How does a protein grip a surface where greasy side chains sit among charged ones? This site on LolA, the outer membrane lipoprotein carrier protein from Bacteroidota, mixes methionines with acids, lysines and backbone groups, and any polar atom stripped of water needs a new partner.

The target sequence: MINKISVTTILIFSLVFSLSEVSAQKNAEQLLKTVIDNTKSYKTLEVDFSYRMLNSEAGIDEIKKGSVFMMGDAYKLKMAGQMVVCDAKTVWTYLEDSQEVMVSNVEKSEDAITPSSILTSYYEDFKATFTNDKSNTAKGLKTIELKPNKVKKFVKIQIGINETKQQIVNFSIFDNGGNTFVYDITKMTPNTPMKDADFKFNASEYPGVDVVDMR

The starting nanobody: EVQLQASGGGLVQAGGSLRLSCAASGRFIFPNMMAWFRQAPGKEREFVTAIQLDDGSTSYTDSVKGRFTISRDNAKNTVYLEMNSLKPEDTAVYYCATLAYTYGDDGTGLKLKLYWGQGTQVTVSS

Co-folded model of the target and the binder:
Amino acid sequence: MINKISVTTILIFSLVFSLSEVSAQKNAEQLLKTVIDNTKSYKTLEVDFSYRMLNSEAGIDEIKKGSVFMMGDAYKLKMAGQMVVCDAKTVWTYLEDSQEVMVSNVEKSEDAITPSSILTSYYEDFKATFTNDKSNTAKGLKTIELKPNKVKKFVKIQIGINETKQQIVNFSIFDNGGNTFVYDITKMTPNTPMKDADFKFNASEYPGVDVVDMR
Amino acid sequence: EVQLQASGGGLVQAGGSLRLSCAASGRFIFPNMMAWFRQAPGKEREFVTAIQLDDGSTSYTDSVKGRFTISRDNAKNTVYLEMNSLKPEDTAVYYCATLAYTYGDDGTGLKLKLYWGQGTQVTVSS
């Protein structure tokens, strides 16, 4: 009788642990989906942010400010000394100091990390779990860790979420080279007026720009 | 402060092979990719190939696919271009370029820059 009770108890306990793990993963996936659905519900989106690039071997920790404008798959990223413009087919990377613009095709792989893909991807090829981040927890934020199911250009992504507003507040990208890119969203303004022409690079506005076409 | 040194050009008969190298030196923080461009006399500079320095992924212009191979040696900060089955239309000055972060002139920030090497002449005789 004791052996039968012990075996039954172990099996029940194992099932409870398995259900708890699946339930916790479903809750993280559900929250992420809800937040992404909310972000994608906007016709346009303007996001102001600060960012840090961290690499402990190089000793780099510098904060900069930027903005991104999004309309569907099109985006315009403005950062100090550079601008990236994408019309969903072509990417222009403008380098102000050298007056150069690099031109490339949109990379269609899931390894591409763009402002659009970070804020609007459902992360179907990732395992999403809740994790503890002391800074986010102190701010009342949930933190979701995204680990890719397959080899990618990065190790993981962490997303800080305001669950009440169903909005992304911060995110961090951990790349394969030991770099960490930390983004803090300082303002999110949905549905500002934007037009297709806002997502083109017009070389006539930049006299003397050198075009470096990599298509 | 970043310097690129392209070498390995020369004169070769059609159907022959050459290996170009591009060595990066100086201090830079995050090299992203390295690329080869070429410019024939009287023509505009054109893209040939690129390699991402973190994962080794490559892209090639159509006219060189299957004939040219880019590779990297990260320990030496060097990329190589193996050029096989060379044609007279491959005759050009070949330039390497890299996209990298460096400090700004005033030392207060990271700036993304595109650095260009000196060219190396490749001449393919018929």

All structures, contacts and binding effects here come from computed models, not measurements. Numbering runs sequentially along each chain, without an antibody scheme. Each mutant is made from, and compared with, the best design so far, the incumbent. Replaced residues are the nanobody's, and the partners they touch are LolA's.

## Serine in CDR1

What does F30S do, given that Phe30 rests against LolA's Met53 and Asn179?

Prediction: The mutant comes out level and is not kept. Ser30 makes a backbone hydrogen bond with Lys153, perhaps offsetting the lost packing.

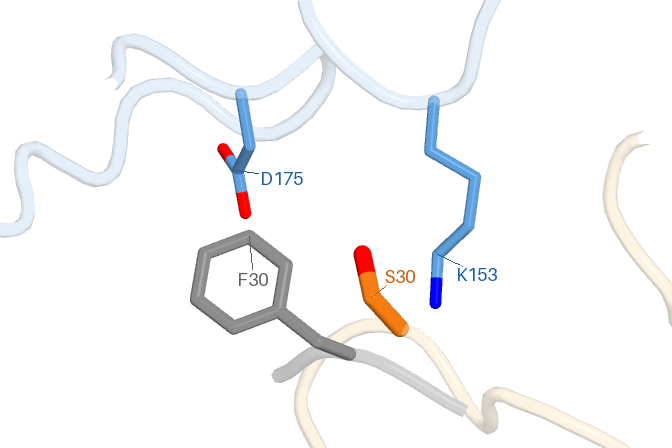
F30S near LolA's Lys153, with the old side chain gray, the new orange and target residues blue. These views use one predicted model apiece and draw its polar contacts as dashes; the text follows the consensus of the predictions, so the two can differ.

## Arginine and valine

What if F30R replaces that ring while L110V shortens a CDR3 leucine lying on LolA's Met53?

Prediction: The pair is harmless, and the incumbent stays. In a shifted pose, Arg30 finds no lasting partner, while Val110 touches Met53 and Ile60 and makes a backbone hydrogen bond with Lys64, possibly compensating.

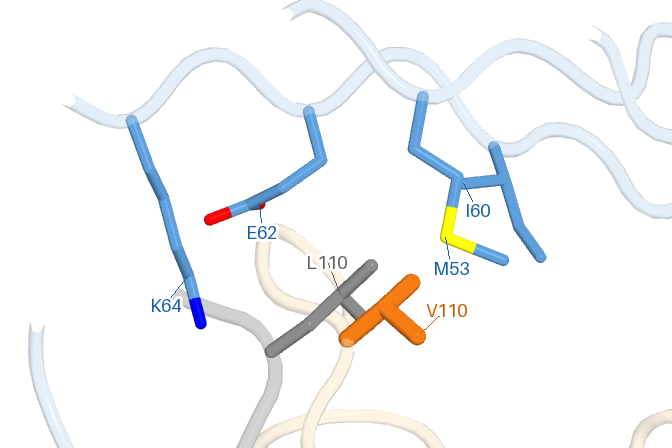
L110V beside LolA's Met53, Ile60 and Lys64.

## Neighbors in CDR3

Thr108 grazes LolA's Glu62, and Gly109 makes a backbone hydrogen bond with it. How do T108K and G109S fare?

Prediction: The mutant comes out ahead and becomes the incumbent. The pose moves, Lys108 bonds backbone to backbone with Asp61, and Ser109 lies against Glu62. The nanobody's Tyr103 bonds to Ala58's backbone, and Leu110 reaches Ile60. Better loop seating may explain the gain.

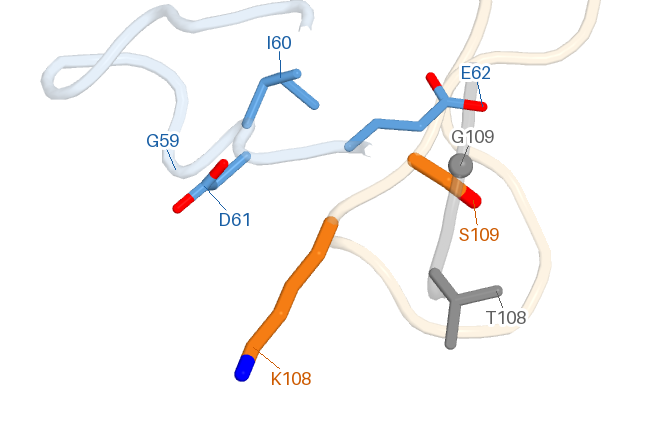
T108K and G109S beside LolA's Asp61 and Glu62.

## Moving a lysine

Ser109 meets LolA's Glu62, and Lys113 brushes Leu95. What follows from S109K with K113F?

Prediction: The effect is neutral, so neither is kept. Lys109 finds no steady partner in the altered pose, and Phe113 only skims Leu95 and Asp97, apparently adding little.

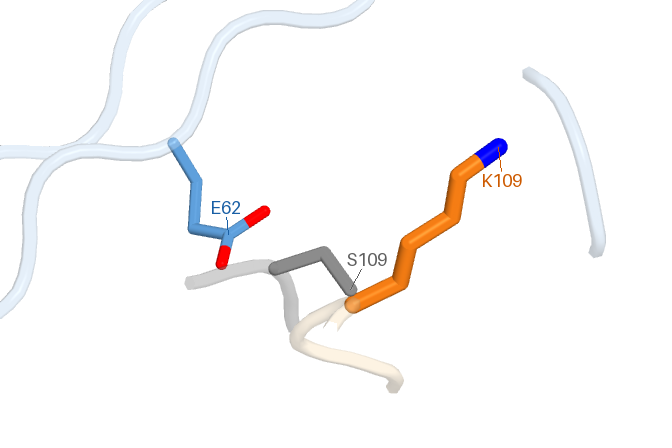
S109K near LolA's Glu62.

## Two leucines

Leu99 covers LolA's Met102, while Leu110 covers Met53 and Ile60. What about L99G with L110D?

Prediction: This mutant is less likely to bind, by the model. Gly99 loses Met102, and Asp110 keeps Met53 but loses Ile60. Reduced hydrophobic cover at either position could be responsible.

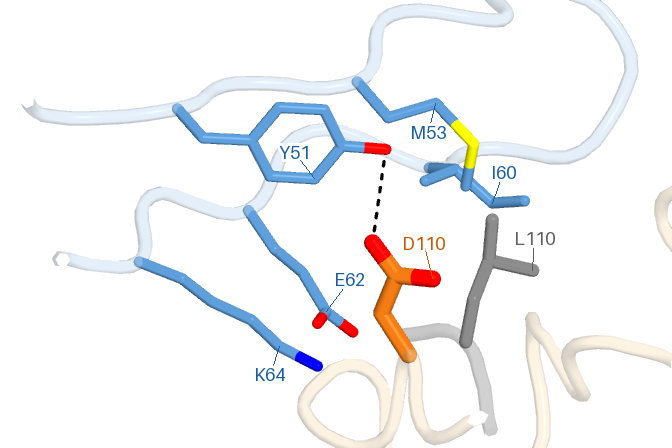
L110D among LolA's Met53, Ile60 and Glu62.

## Trading hydroxyls

Tyr103 touches LolA's Ala58 and Ile60, and Leu114 nestles among Glu100, Met102 and Val212. What do Y103F and L114T do?

Prediction: Together they are harmful. Phe103 cannot donate the hydrogen bond to Ala58. Thr114 bonds with Ser98 and Glu100 but leaves Met102 and Val212, suggesting that the new polar contacts do not repay the losses.

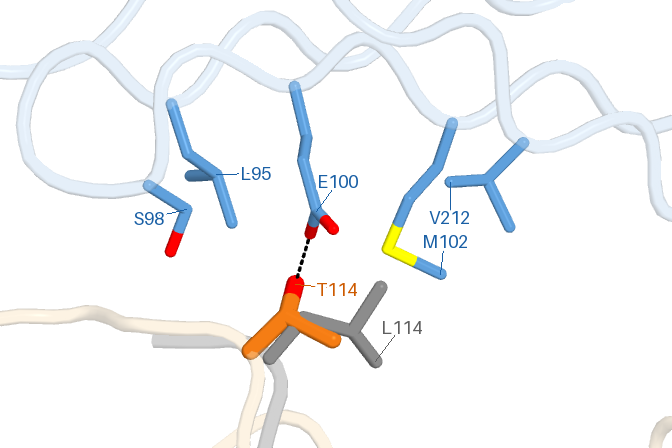
L114T near LolA's Ser98, Glu100 and Met102.

## Across CDR3

Y103W, K108G, S109L and L114E alter residues touching LolA's Ile60, Asp61, Glu62 and Glu100, respectively. How does the complex respond?

Prediction: The effect is strongly negative. The nanobody cannot be placed reliably, so contacts offer no explanation. Crowding or repulsion between acids is conceivable.

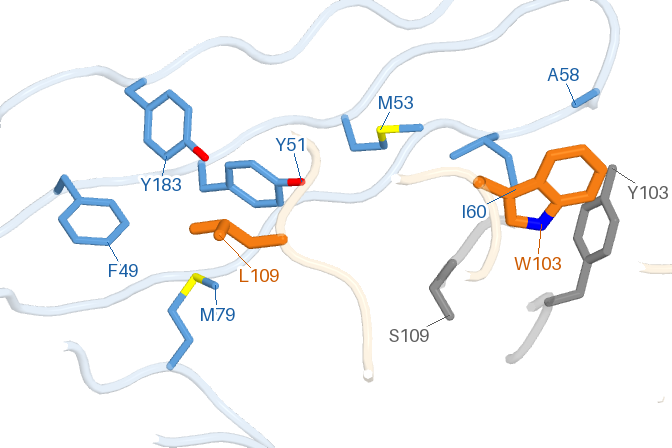
Y103W and S109L overlaid on the incumbent's pose, near LolA's Met53, Ala58 and Ile60.

## Position 28

Phe28 in CDR1 has no consistent contact with LolA. Does F28I matter?

Prediction: It is helpful and joins the incumbent. Ile28 also lacks a partner, but the pose changes. The nanobody's Arg27 takes over Tyr103's bond to Ala58, Phe30 reaches Ile60, and Lys108 releases Asp61. The effect is presumably indirect, through loop shape.

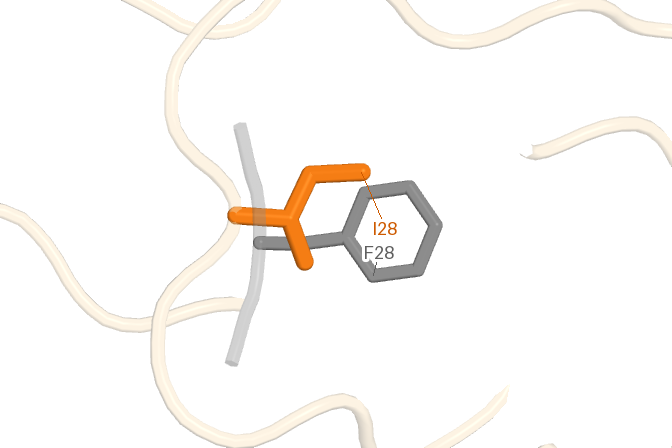
F28I, with no LolA residue close enough to draw.

## All three loops

Ile29 touches LolA's Ile60, Ala50 grazes Met214, Leu110 meets Met53 and Glu62, and Leu112 covers Leu95. What happens with I29V, A50P, L110K and L112E?

Prediction: The mutant comes out behind. Val29 holds Ile60, but Pro50 has no partner, Lys110 loses Met53, and Glu112 hardly reaches Leu95. Charges replacing hydrophobic contacts are a plausible cause.

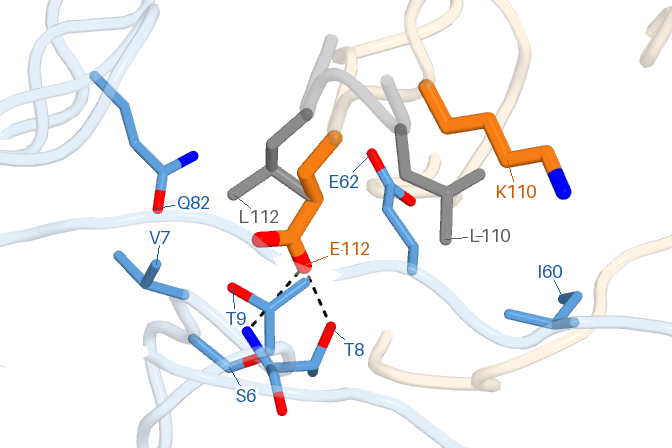
L110K and L112E with LolA's Ile60, Glu62 and Gln82.

## A ring at 99

Leu99 sits against LolA's Met102. How does L99F compare?

Prediction: The replacement is harmful. Phe99 keeps Met102 and adds Thr93, while the nanobody's Arg27 loses its bond to Ala58. The larger ring may disturb the wider fit.

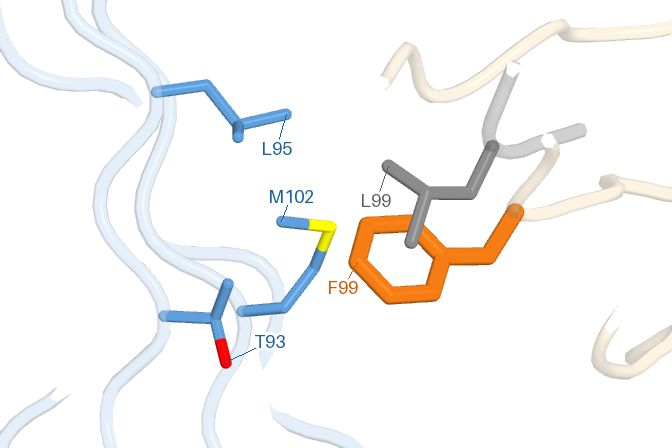
L99F beside LolA's Thr93, Leu95 and Met102.

## CDR1 and CDR3 together

Phe30 contacts LolA's Met53, Ile60, Asn179 and Phe181, Lys108 and Ser109 skim Glu62, and Leu110 spans Met53 and Glu62. What comes of F30Y, K108S, S109G and L110I?

Prediction: Binding is about as likely, by the model, and the incumbent stays. Tyr30 keeps all but Ile60, Ser108 gains a backbone bond with Lys64, Gly109 remains peripheral, and Ile110 loses Met53. These changes may cancel.

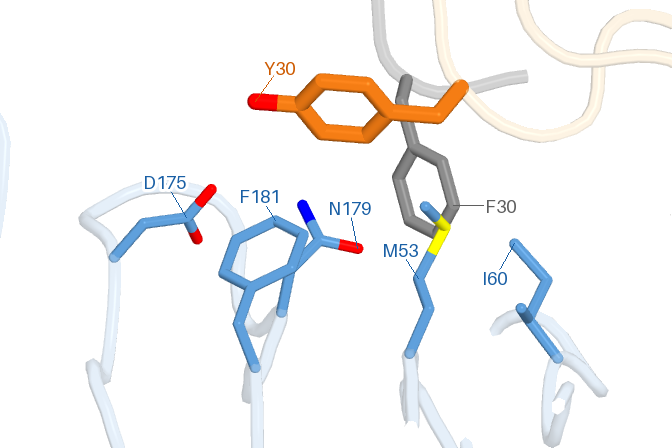
F30Y near LolA's Met53, Asn179 and Phe181.

## A ring at 114

What does L114Y do where leucine meets LolA's Glu100, Met102 and Val212?

Prediction: The effect is negative. Tyr114 adds Leu95 and hydrogen bonds with Thr93 and Ser98, but gives up Val212, and distant contacts rearrange. Leucine's shape probably suits this spot better.

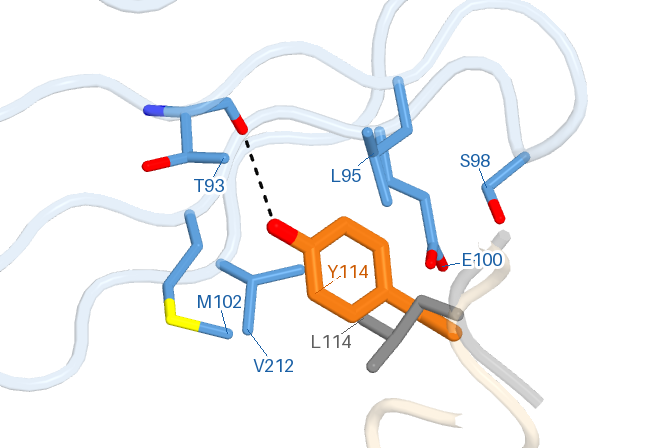
L114Y among LolA's Thr93, Glu100, Met102 and Val212.

## An acid at 101

Tyr101 in CDR3 leans on LolA's Met53. What does Y101E change?

Prediction: It is harmless, though not kept. Glu101 only brushes Met53 and Lys64, so the ring seems dispensable.

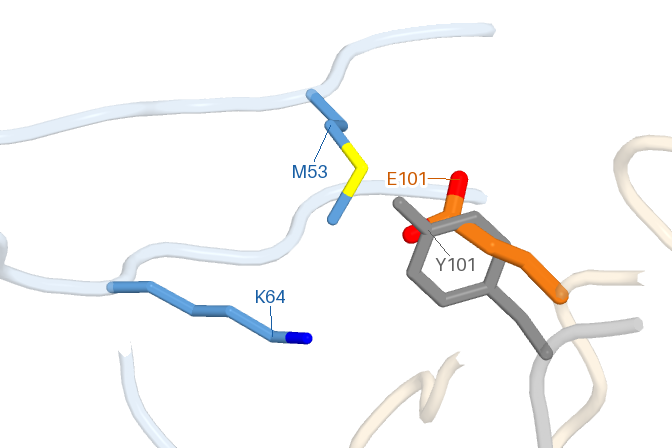
Y101E near LolA's Met53 and Lys64.

## Branching at 33

Met33 in CDR1 lies against LolA's Met214. How does M33I fare?

Prediction: It comes out behind. Ile33 still touches Met214, while the nanobody's Phe47 gains Arg215 and Phe30 loses Ile60. The contacts give no clear explanation.

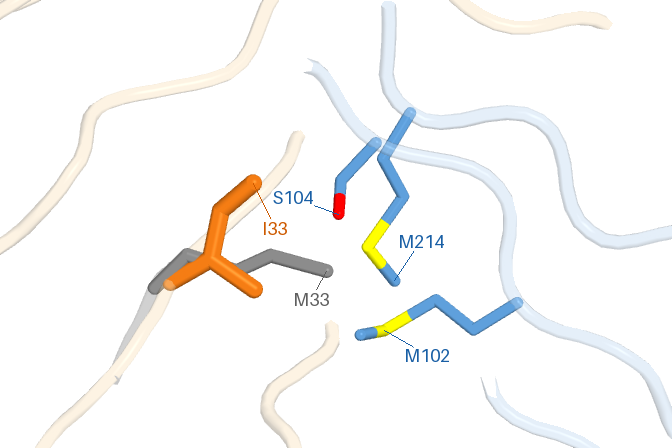
M33I near LolA's Met102 and Met214.

## Redistributing bulk

Ile29 touches LolA's Ile60, Tyr101 and Leu110 touch Met53, and Thr102 has no regular partner. What about I29F, Y101F, T102V and L110V?

Prediction: The mutant is more likely to bind, by the model, and becomes the incumbent. Phe29 spans Met53, Ile60 and Asn179, taking the first two from the nanobody's Phe30. Val110 also covers Met53 and Ile60, with a backbone bond to Glu62, and Lys108 regains Asp61. Phe101 and Val102 make no lasting contact. Tighter packing may be the reason, though no replacement can be credited alone.

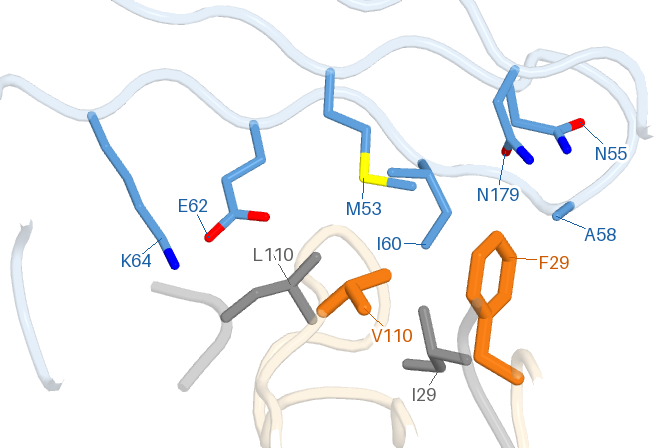
I29F and L110V around LolA's Met53, Ile60 and Asn179.

## Around Ile60

Phe29 and Val110 share LolA's Met53 and Ile60, Gly107 skims Gly59 and Ile60, and Ser109 meets Glu62. What do F29L, G107I, S109Y and V110I do?

Prediction: The mutant comes out far behind. Leu29 and Ile107 lack partners, Tyr109 turns to Lys64, Ile110 retains only Met53, and Lys108 loses Asp61. Extra bulk in CDR3 may unseat the loops.

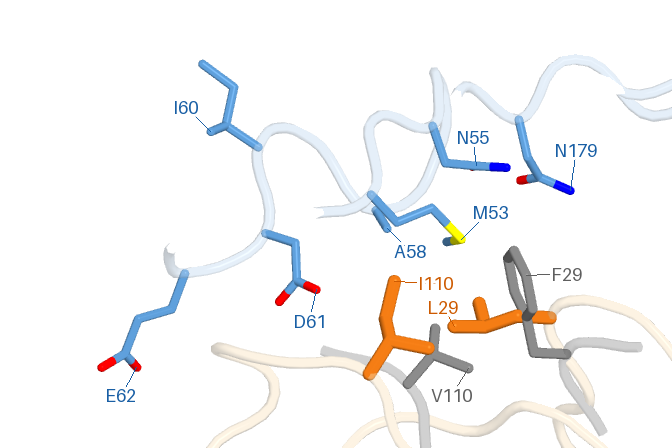
F29L and V110I near LolA's Met53 and Ile60.

## Prolines and charges

Asp54 forms a salt bridge with LolA's Lys153, Asp55 has no steady partner, Val110 holds Met53, Ile60 and Glu62, and Lys113 grazes Leu95. What follows from D54P, D55S, V110P and K113D?

Prediction: The combination is harmful. Pro54 and Ser55 touch Lys153 without a salt bridge. Pro110, lacking a backbone NH, contacts only Asp61, and Asp113 bonds with Ser98 but approaches the like-charged Asp97. Any of these could contribute.

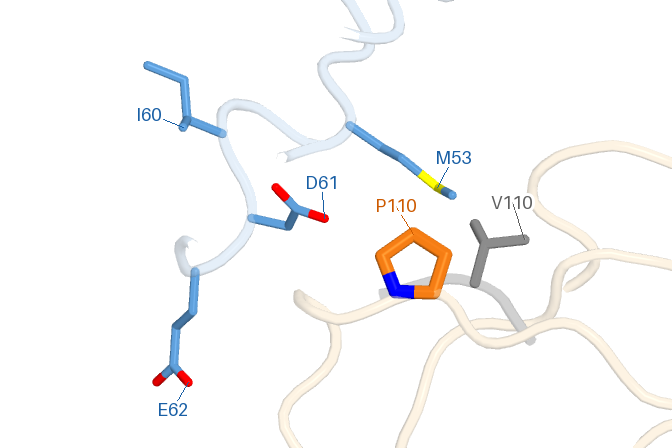
V110P beside LolA's Met53, Ile60, Asp61 and Glu62.

## What LolA wants

The best design carries F28I, I29F, Y101F, T102V, T108K, G109S and L110V. It comes out far ahead of the start in the prediction, with a confidently modelled interface.

Its sequence: EVQLQASGGGLVQAGGSLRLSCAASGRIFFPNMMAWFRQAPGKEREFVTAIQLDDGSTSYTDSVKGRFTISRDNAKNTVYLEMNSLKPEDTAVYYCATLAFVYGDDGKSVKLKLYWGQGTQVTVSS

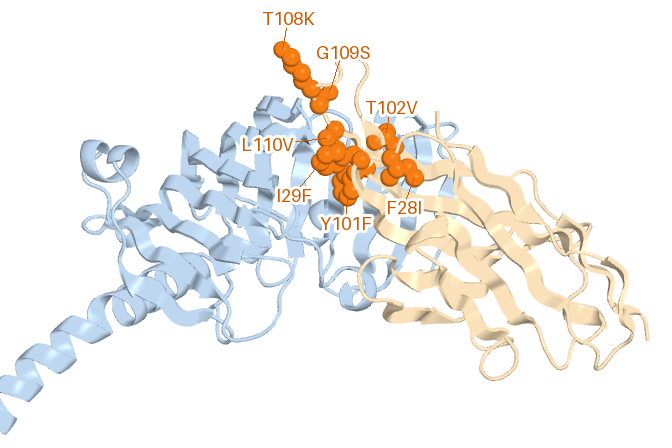
The final complex, with LolA pale blue, the nanobody pale orange and replaced side chains as orange spheres.

The predictions favor hydrophobic cover over two areas. LolA's Met53 and Ile60 take an aromatic ring at nanobody position 29 and a compact aliphatic residue at 110. LolA's Leu95, Met102, Val212 and Met214 take the nanobody's Leu99, Leu112, Leu114 and Met33, together with framework aromatics Phe37, Phe47 and Trp116.

Around these areas, CDR3 makes backbone hydrogen bonds with LolA's Asp61 and Glu62. The nanobody's Arg45, Asp54 and Lys111 form salt bridges with LolA's Asp210, Lys153 and Asp97, respectively. Nanobody positions 30 and 101 appear tolerant.

The predictions disfavor rings at nanobody positions 99 and 114, and isoleucine at 33. Combined replacements also caution, less directly, against charge or proline at 110, acid at 112, shrinking Leu99, making position 114 polar, and adding bulky hydrophobic groups at 107 and 109.